The target was a metal ABC transporter permease from Betaproteobacteria, or possibly one domain of it.

Target sequence: MAEETQTERKRGGPTEKMVESAKKAAERHGVALPKGFDTDFDTCKGFLDVYLSKPTPKALSFAESIAKDKGLELPEVARNSAKDLSAWIDANK

Starting nanobody, numbered sequentially along the chain: EVKLVESGGGLVQPGGSLRLSCAASGFTFSNYDMGWYRQTPGKQRDLVADILRNGFEIYGDSVKGRFTISRDNTKNTVYLQMNSLKPEDTAVYYCARIDSYRGGSRYYWGQGTQVTVSS

This is the structural model for those sequences.
Amino acid sequence: MAEETQTERKRGGPTEKMVESAKKAAERHGVALPKGFDTDFDTCKGFLDVYLSKPTPKALSFAESIAKDKGLELPEVARNSAKDLSAWIDANK
Amino acid sequence: EVKLVESGGGLVQPGGSLRLSCAASGFTFSNYDMGWYRQTPGKQRDLVADILRNGFEIYGDSVKGRFTISRDNTKNTVYLQMNSLKPEDTAVYYCARIDSYRGGSRYYWGQGTQVTVSS
Repeated sequence: MAEETQTERKRGGPTEKMVESAKKAAERHGVALPKGFDTDFDTCKGFLDVYLSKPTPKALSFAESIAKDKGLELPEVARNSAKDLSAWIDANK
Repeated sequence: EVKLVESGGGLVQPGGSLRLSCAASGFTFSNYDMGWYRQTPGKQRDLVADILRNGFEIYGDSVKGRFTISRDNTKNTVYLQMNSLKPEDTAVYYCARIDSYRGGSRYYWGQGTQVTVSS
């Protein structure tokens, strides 16, 4: 690839939707928001990268209850992915 | 090697729709933010939409409500659904892989696909 196919650019701060999503994710996961989450794009994005993909404690507790009731084991991929956990719950509830 | 190949551009009448695709290869697709940008001659590439690796979508003000970005990590593909097209949407549309760093981002660009909105 030619070097002209790459450029560097600044991003602005996080959008209002990103900031709101970060606040909701912190509440759902019971974690503190990092300093600068509402002014620094990379701080907000980094937080969202972690917590939008993670299952919440509430969802995990629900899935463990289903697994116990049905004699199943909750797969490791479902323990680490909100999407996969939701699919597993839907399939086994 | 990062490779991004756009397709789906063409000539369309005002009010029409187009769907752009960007086939990506040479990297672990699901680990990167992706985007669509557009450029007219003599101007810088403007944000159309970003889709972050966490699924979050960011739109330029002029396309909100009309365009939808999406990605399929199993097909290594980013899409842009463009509805209610206007002559001002005429541009070359570029797919981008976006590497975020403190202090900025590095963009890897495809070759672009022309979209022309004209009667």

Nothing here was measured in an experiment: both the structures and the binding effects were computational predictions.

## Mutant 1: Y107S, Y108D

We begin in CDR3, where Y107S and Y108D were predicted to destabilize the complex. The binder's Y107 had paired backbones with target T7 and leaned on R9, while Y108 lay against target Q6. The mutant could not be placed reliably. Losing aromatic surface may have been the cost, and the starting design stayed the template.

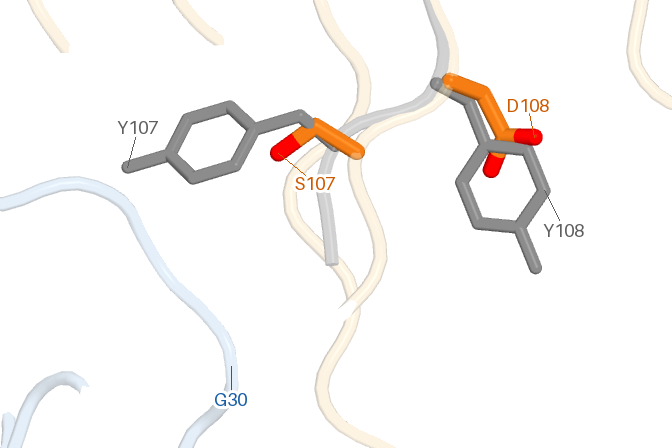
Y107S and Y108D near target G30, with the old binder overlaid on the new pose, old side chains gray, new ones orange and target residues blue. Each close-up shows one of several predicted models, with close polar atoms joined by dashes; the text follows the consensus of the predictions, so the two can differ.

## Mutant 2: N54R, G104L

With N54R and G104L, the nanobody was expected to bind better. In CDR2, N54 had touched target L48 and L52 and hydrogen-bonded to D49; arginine concentrated on D49, bonding to its backbone. In CDR3, leucine rested against target K10, which glycine had only grazed. Target R11 also switched its salt bridge from binder D33 to D50. Either edit could have helped, and both entered the template.

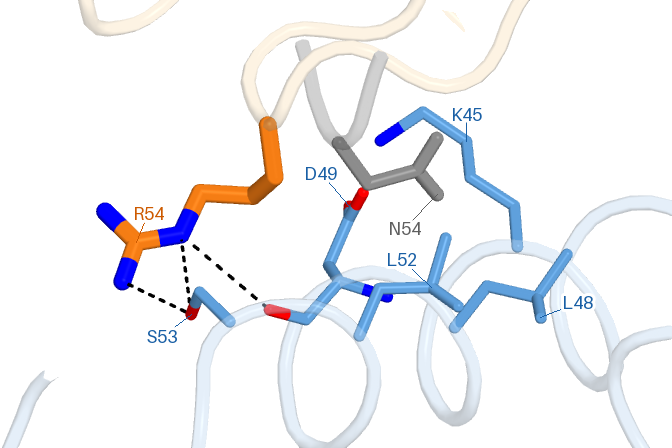
N54R among target K45, L48, D49, L52 and S53.

## Mutant 3: D33T, S100Y, R106L

The prediction for D33T, S100Y and R106L was strongly affinity-reducing. Binder D33 and R106 had formed salt bridges with target K45 and E8, while S100 sat loosely beside target R11, F41 and D42. No trustworthy pose emerged, and we cannot separate the lost charges from the added bulk.

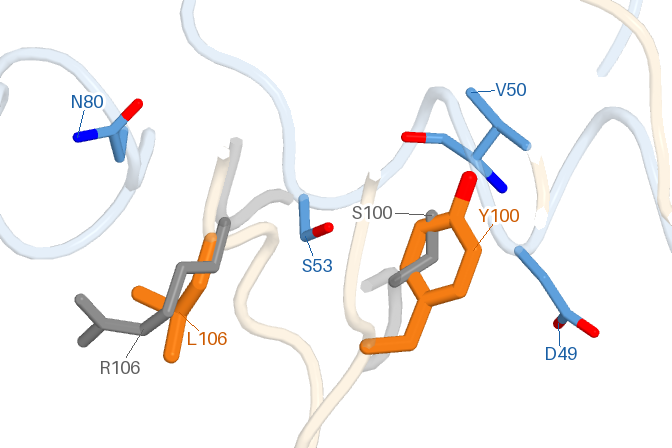
S100Y and R106L with target D49, V50, S53 and N80, the old binder overlaid.

## Mutant 4: S100W

S100W alone greatly destabilized the modelled complex. Serine had scarcely reached target R11, F41 and D42, so you might imagine room for a ring there. Yet the mutant had no dependable pose, suggesting that this template did not readily accommodate tryptophan.

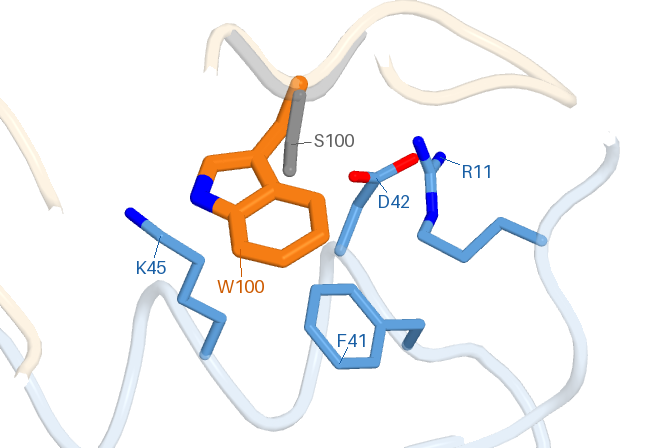
S100W beside target R11, F41, D42 and K45.

## Mutant 5: R54H

With R54H, the nanobody was predicted to bind about equally well. Histidine gave up arginine's bond to the target D49 backbone and settled against target L52. The pose shifted, with gains and losses elsewhere that may have cancelled out. The template kept R54.

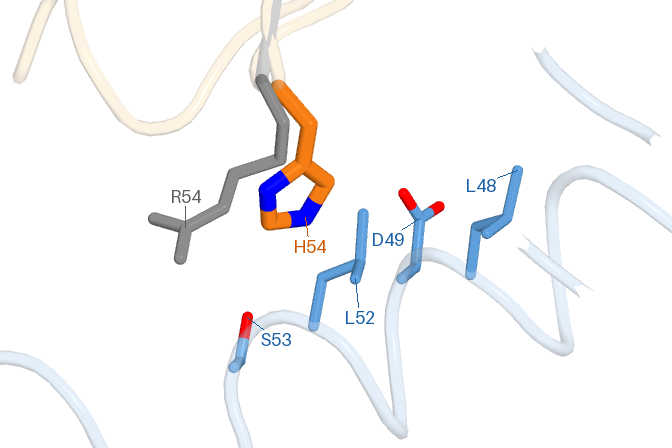
R54H with target L48, D49, L52 and S53, the old binder overlaid.

## Mutant 6: I58H

I58H, in CDR2, was computed to be affinity-reducing. Isoleucine had lain against the target's hydrophobic M18 and F41; histidine kept F41 and hydrogen-bonded to R11. As the pose moved, binder V2 paired with target A2, but binder R45 lost its hydrogen bond to R9 and binder D33 its packing against K45. The exchange apparently did not pay here.

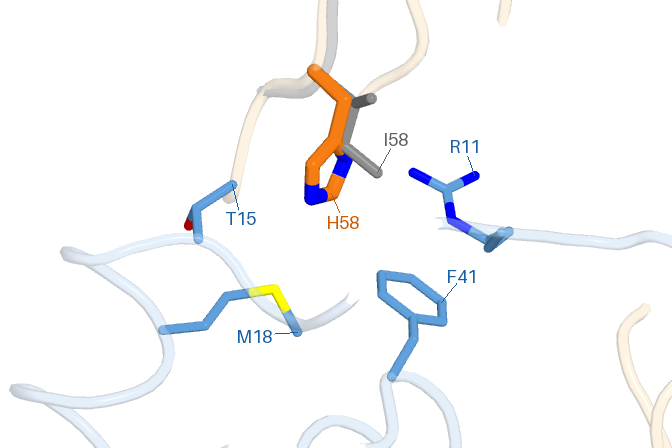
I58H with target R11, T15, M18 and F41, the old binder overlaid.

## Mutant 7: F56E, Y107H

F56E with Y107H was predicted to destabilize the complex severely. The binder's F56 had covered a helical patch of target K17, M18, S21, L48 and L52, while Y107 engaged target T7, R9 and R11. The new placement was uncertain. A carboxylate would plausibly suit that largely greasy patch poorly, although Y107H may have contributed.

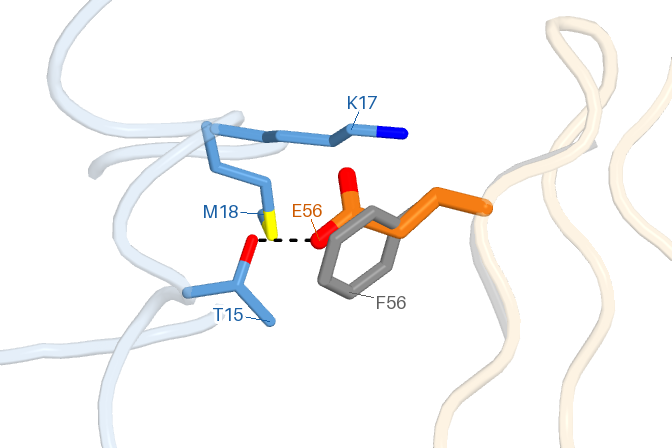
F56E with target T15, K17 and M18, the old binder overlaid.

## Mutant 8: S105T

With S105T, the nanobody was expected to bind worse. This CDR3 serine had paired backbones with target R9, whereas threonine, in a shifted pose, only brushed T5, Q6, T7 and R9. Threonine usually suits strands, but its extra methyl group may have disturbed this particular pairing.

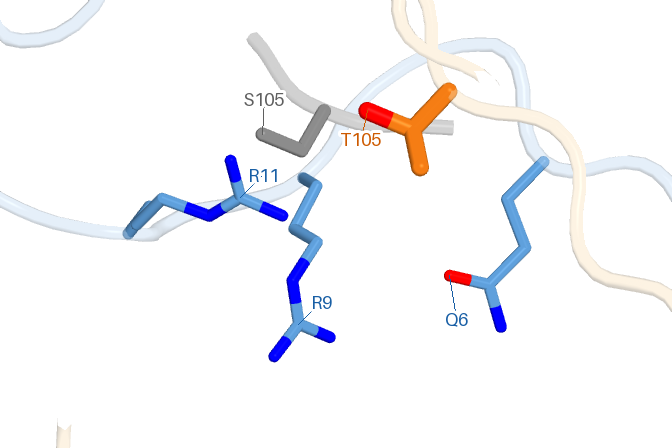
S105T beside target Q6, R9 and R11.

## Mutant 9: I98T

The computed verdict on I98T was strongly affinity-reducing. In the template, I98 hardly met target R11, and the threonine mutant could not be positioned with confidence. The contacts did not explain so large a loss; perhaps isoleucine supported the shape of CDR3.

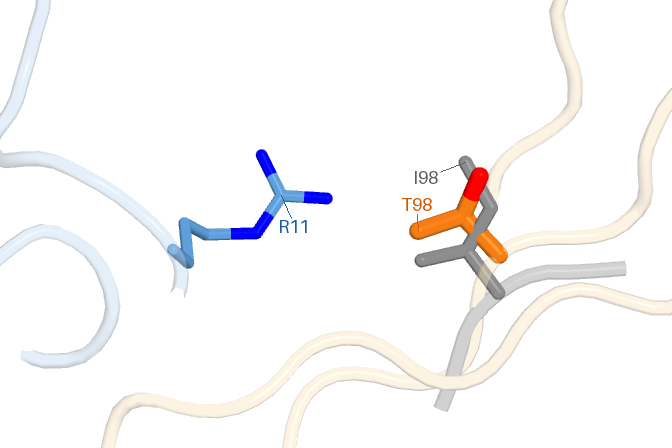
I98T beside target R11.

## Mutant 10: R53H, G103R

Together, R53H and G103R destabilized the predicted complex. R53, in CDR2, had made a salt bridge with target D49, and the backbone of G103 had bonded to target R11 and D42. No clear pose replaced that arrangement. Losing the salt bridge or crowding the CDR3 loop could each account for it.

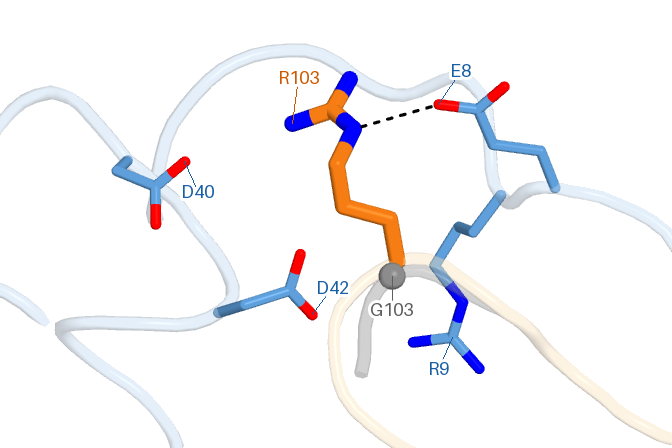
G103R with target E8, R9, D40 and D42, the old binder overlaid.

## Mutant 11: R102G

With R102G, predicted binding was about as good as before. This CDR3 position hydrogen-bonded to target D42 through its backbone, and glycine did the same. The side chain therefore seemed to add little, though the template retained arginine.

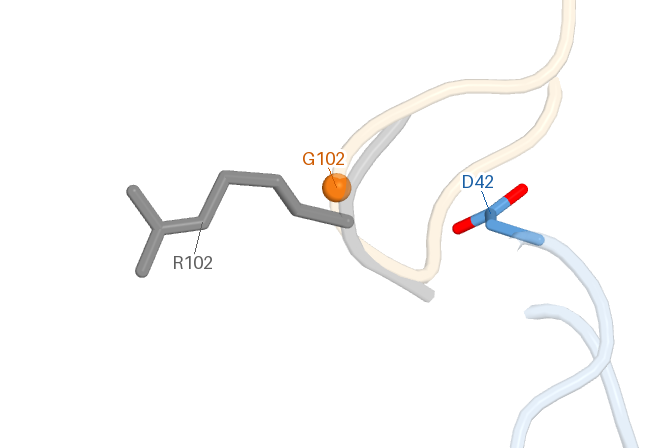
R102G beside target D42.

## Mutant 12: Y101D, G103K

Y101D with G103K was predicted to be sharply affinity-reducing. Binder Y101 had skimmed target D42, so aspartate may have met repulsion there. Lysine, like arginine earlier, put a long side chain on a glycine whose backbone had bonded to target R11 and D42. With paired edits and no reliable pose, both explanations remained tentative.

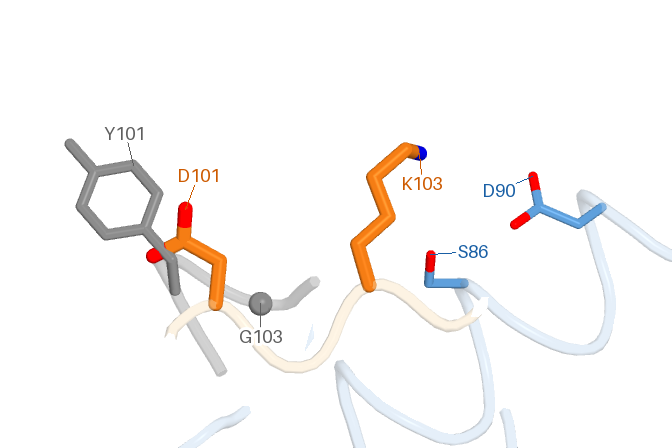
G103K and Y101D with target S86 and D90, the old binder overlaid.

## Mutant 13: I58H, S100W

Combining I58H and S100W stabilized the modelled complex. Tryptophan now lay against target R9, R11, F41 and K45, where serine had made little contact. Histidine left target M18 and F41 for T15 and R11, hydrogen-bonding to the latter, and the pose shifted.

Remember that each edit had lost on its own in this same template. One reading is that replacing isoleucine freed target F41 for the indole, which also suits the long side chains of arginine and lysine. The pair went forward into the template.

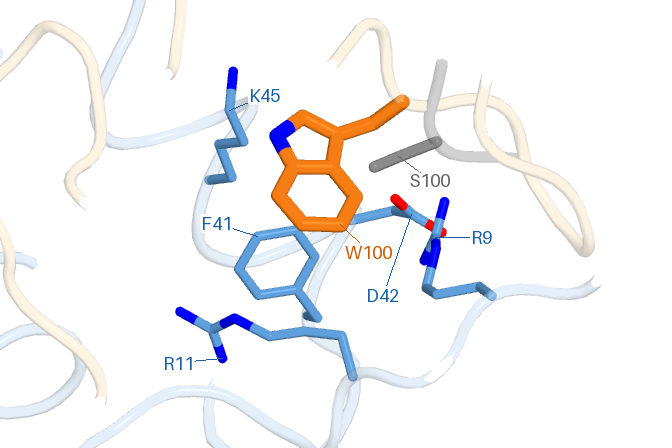
S100W among target R9, R11, F41, D42 and K45.

## Mutant 14: R54L, F56N, H58Y

With R54L, F56N and H58Y, the nanobody was expected to bind far worse. Binder R54 had by now bonded to the backbone of target L52, F56 covered the helical patch, and H58 bonded to target R11. No convincing pose remained. Removing the F56 ring again accompanied a large loss, but again other edits came with it.

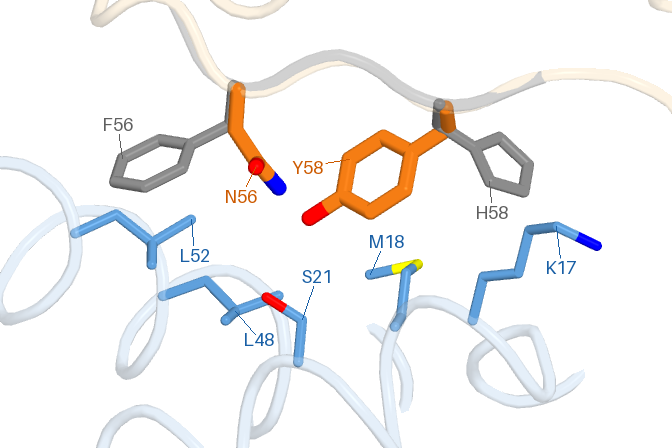
F56N and H58Y with target K17, M18, S21, L48 and L52, the old binder overlaid.

## Mutant 15: D33I, Y108F

D33I with Y108F was computed to be heavily affinity-reducing. D33, in CDR1, had held a salt bridge to target K45, and Y108 had rested on target E4. The mutant's placement was unresolved. Isoleucine cannot pair with a lysine's charge, making it a plausible cause, but the missing tyrosine hydroxyl could also have mattered.

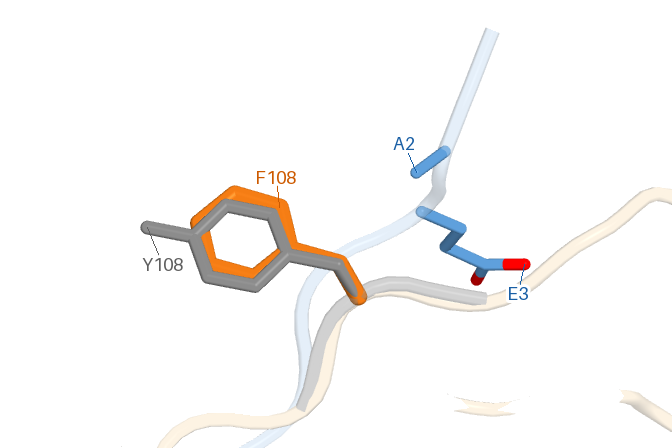
Y108F with target A2 and E3, the old binder overlaid.

## Mutant 16: R54H

R54H, made on the current template, was predicted to stabilize the complex. Histidine lay against target D49 and L52, giving up arginine's bond to the L52 backbone, while binder R53 lost its salt bridge to D49. Those contacts offered no obvious reason for a gain. Still, an edit that had been neutral in an earlier setting now joined the template.

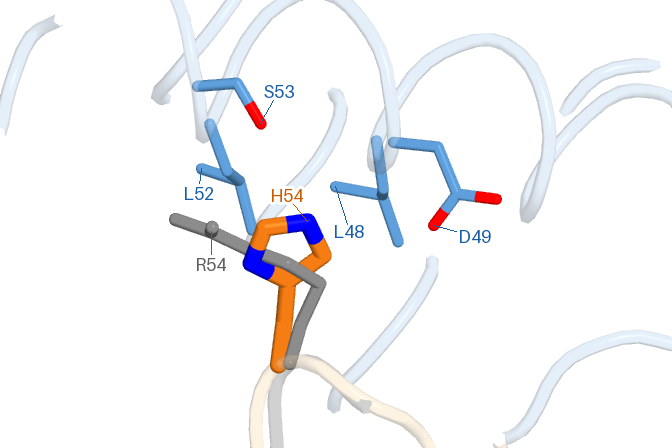
R54H beside target L48, D49, L52 and S53.

## Mutant 17: H54A, R106H, Y108H

With H54A, R106H and Y108H, the nanobody was predicted to bind better. Alanine largely withdrew from target D49 and L52, while binder R53 came to rest on D49. H106 traded arginine's salt bridge with target E4 for a hydrogen bond to Q6, still touching both. H108 kept tyrosine's contact with target E4 and added a hydrogen bond. Compact polar rings may have suited this polar strand, and all three edits entered the template.

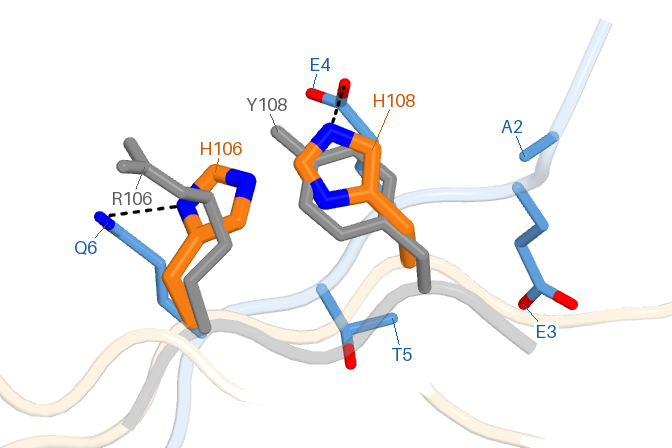
R106H and Y108H along target A2, E3, E4, T5 and Q6.

## Mutant 18: H108Y

The reversion H108Y was predicted to be strongly affinity-reducing. Histidine had touched and hydrogen-bonded to target E4; with tyrosine, no secure pose was found. This isolated H108 as important in this template, possibly through that bond. Earlier templates had tolerated tyrosine, so the preference probably depended on the accompanying edits.

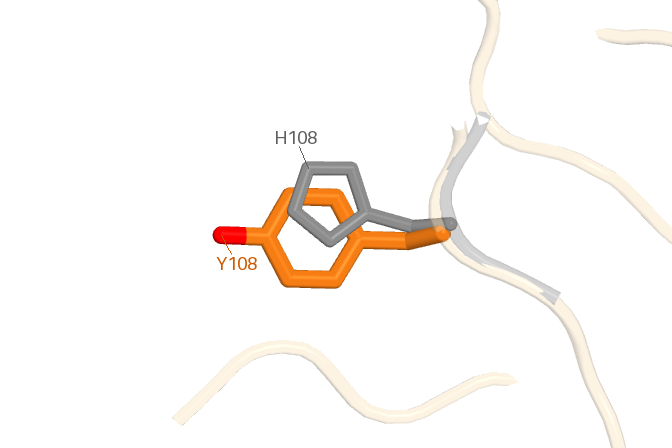
H108Y with the old binder overlaid on the new pose and no target residue near enough to draw.

## What this target wants

The best design overall was mutant 17, predicted to bind far better than the start. It carried N54A, I58H, S100W, G104L, R106H and Y108H.

Final sequence: EVKLVESGGGLVQPGGSLRLSCAASGFTFSNYDMGWYRQTPGKQRDLVADILRAGFEHYGDSVKGRFTISRDNTKNTVYLQMNSLKPEDTAVYYCARIDWYRGLSHYHWGQGTQVTVSS

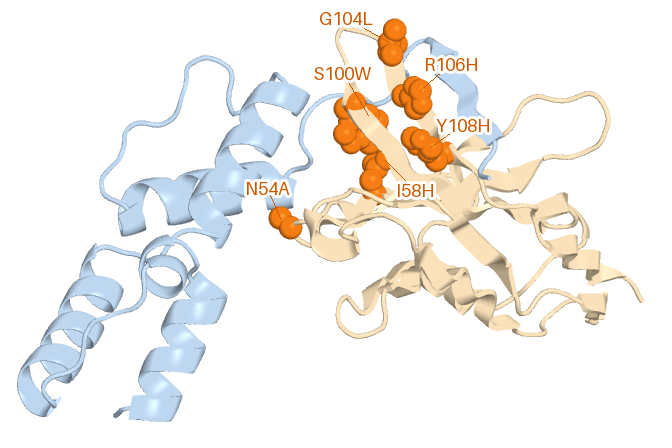
The whole final complex, with the target pale blue, the binder pale orange and side chains that differ from the start as orange spheres.

So what did the predictions favor? First, they favored backbone pairing along the target's N-terminal stretch. Binder G103, S105, Y107 and W109 paired with target R9, T7, T5 and E3, a register two residues along from the starting one, and binder V2 paired with target A2. Along that stretch, the favored design had serine at 105, leucine at 104 against target Q6, and hydrogen-bonding histidines at 106 and 108 facing target Q6 and E4. Of the histidines, only H108 was tested alone.

Second, they favored hydrophobic cover for the target's helices, with charged partners nearby. Binder F56 and L52 covered the surface around target M18, and W100 lay against target F41 and the neighboring basic side chains, helping only when H58 came with it. Binder D33 and D50 supplied acids for target K45 and R11. Binder position 54 accepted several side chains, and 102 needed only its backbone.

Finally, the predictions argued against threonine at binder position 98 or 105, against I58H or S100W without the other, and against restoring Y108 in the final design. Less directly, since those edits came in groups, they discouraged removing the binder's D33 charge, replacing F56 or Y107, or putting a long basic side chain at G103.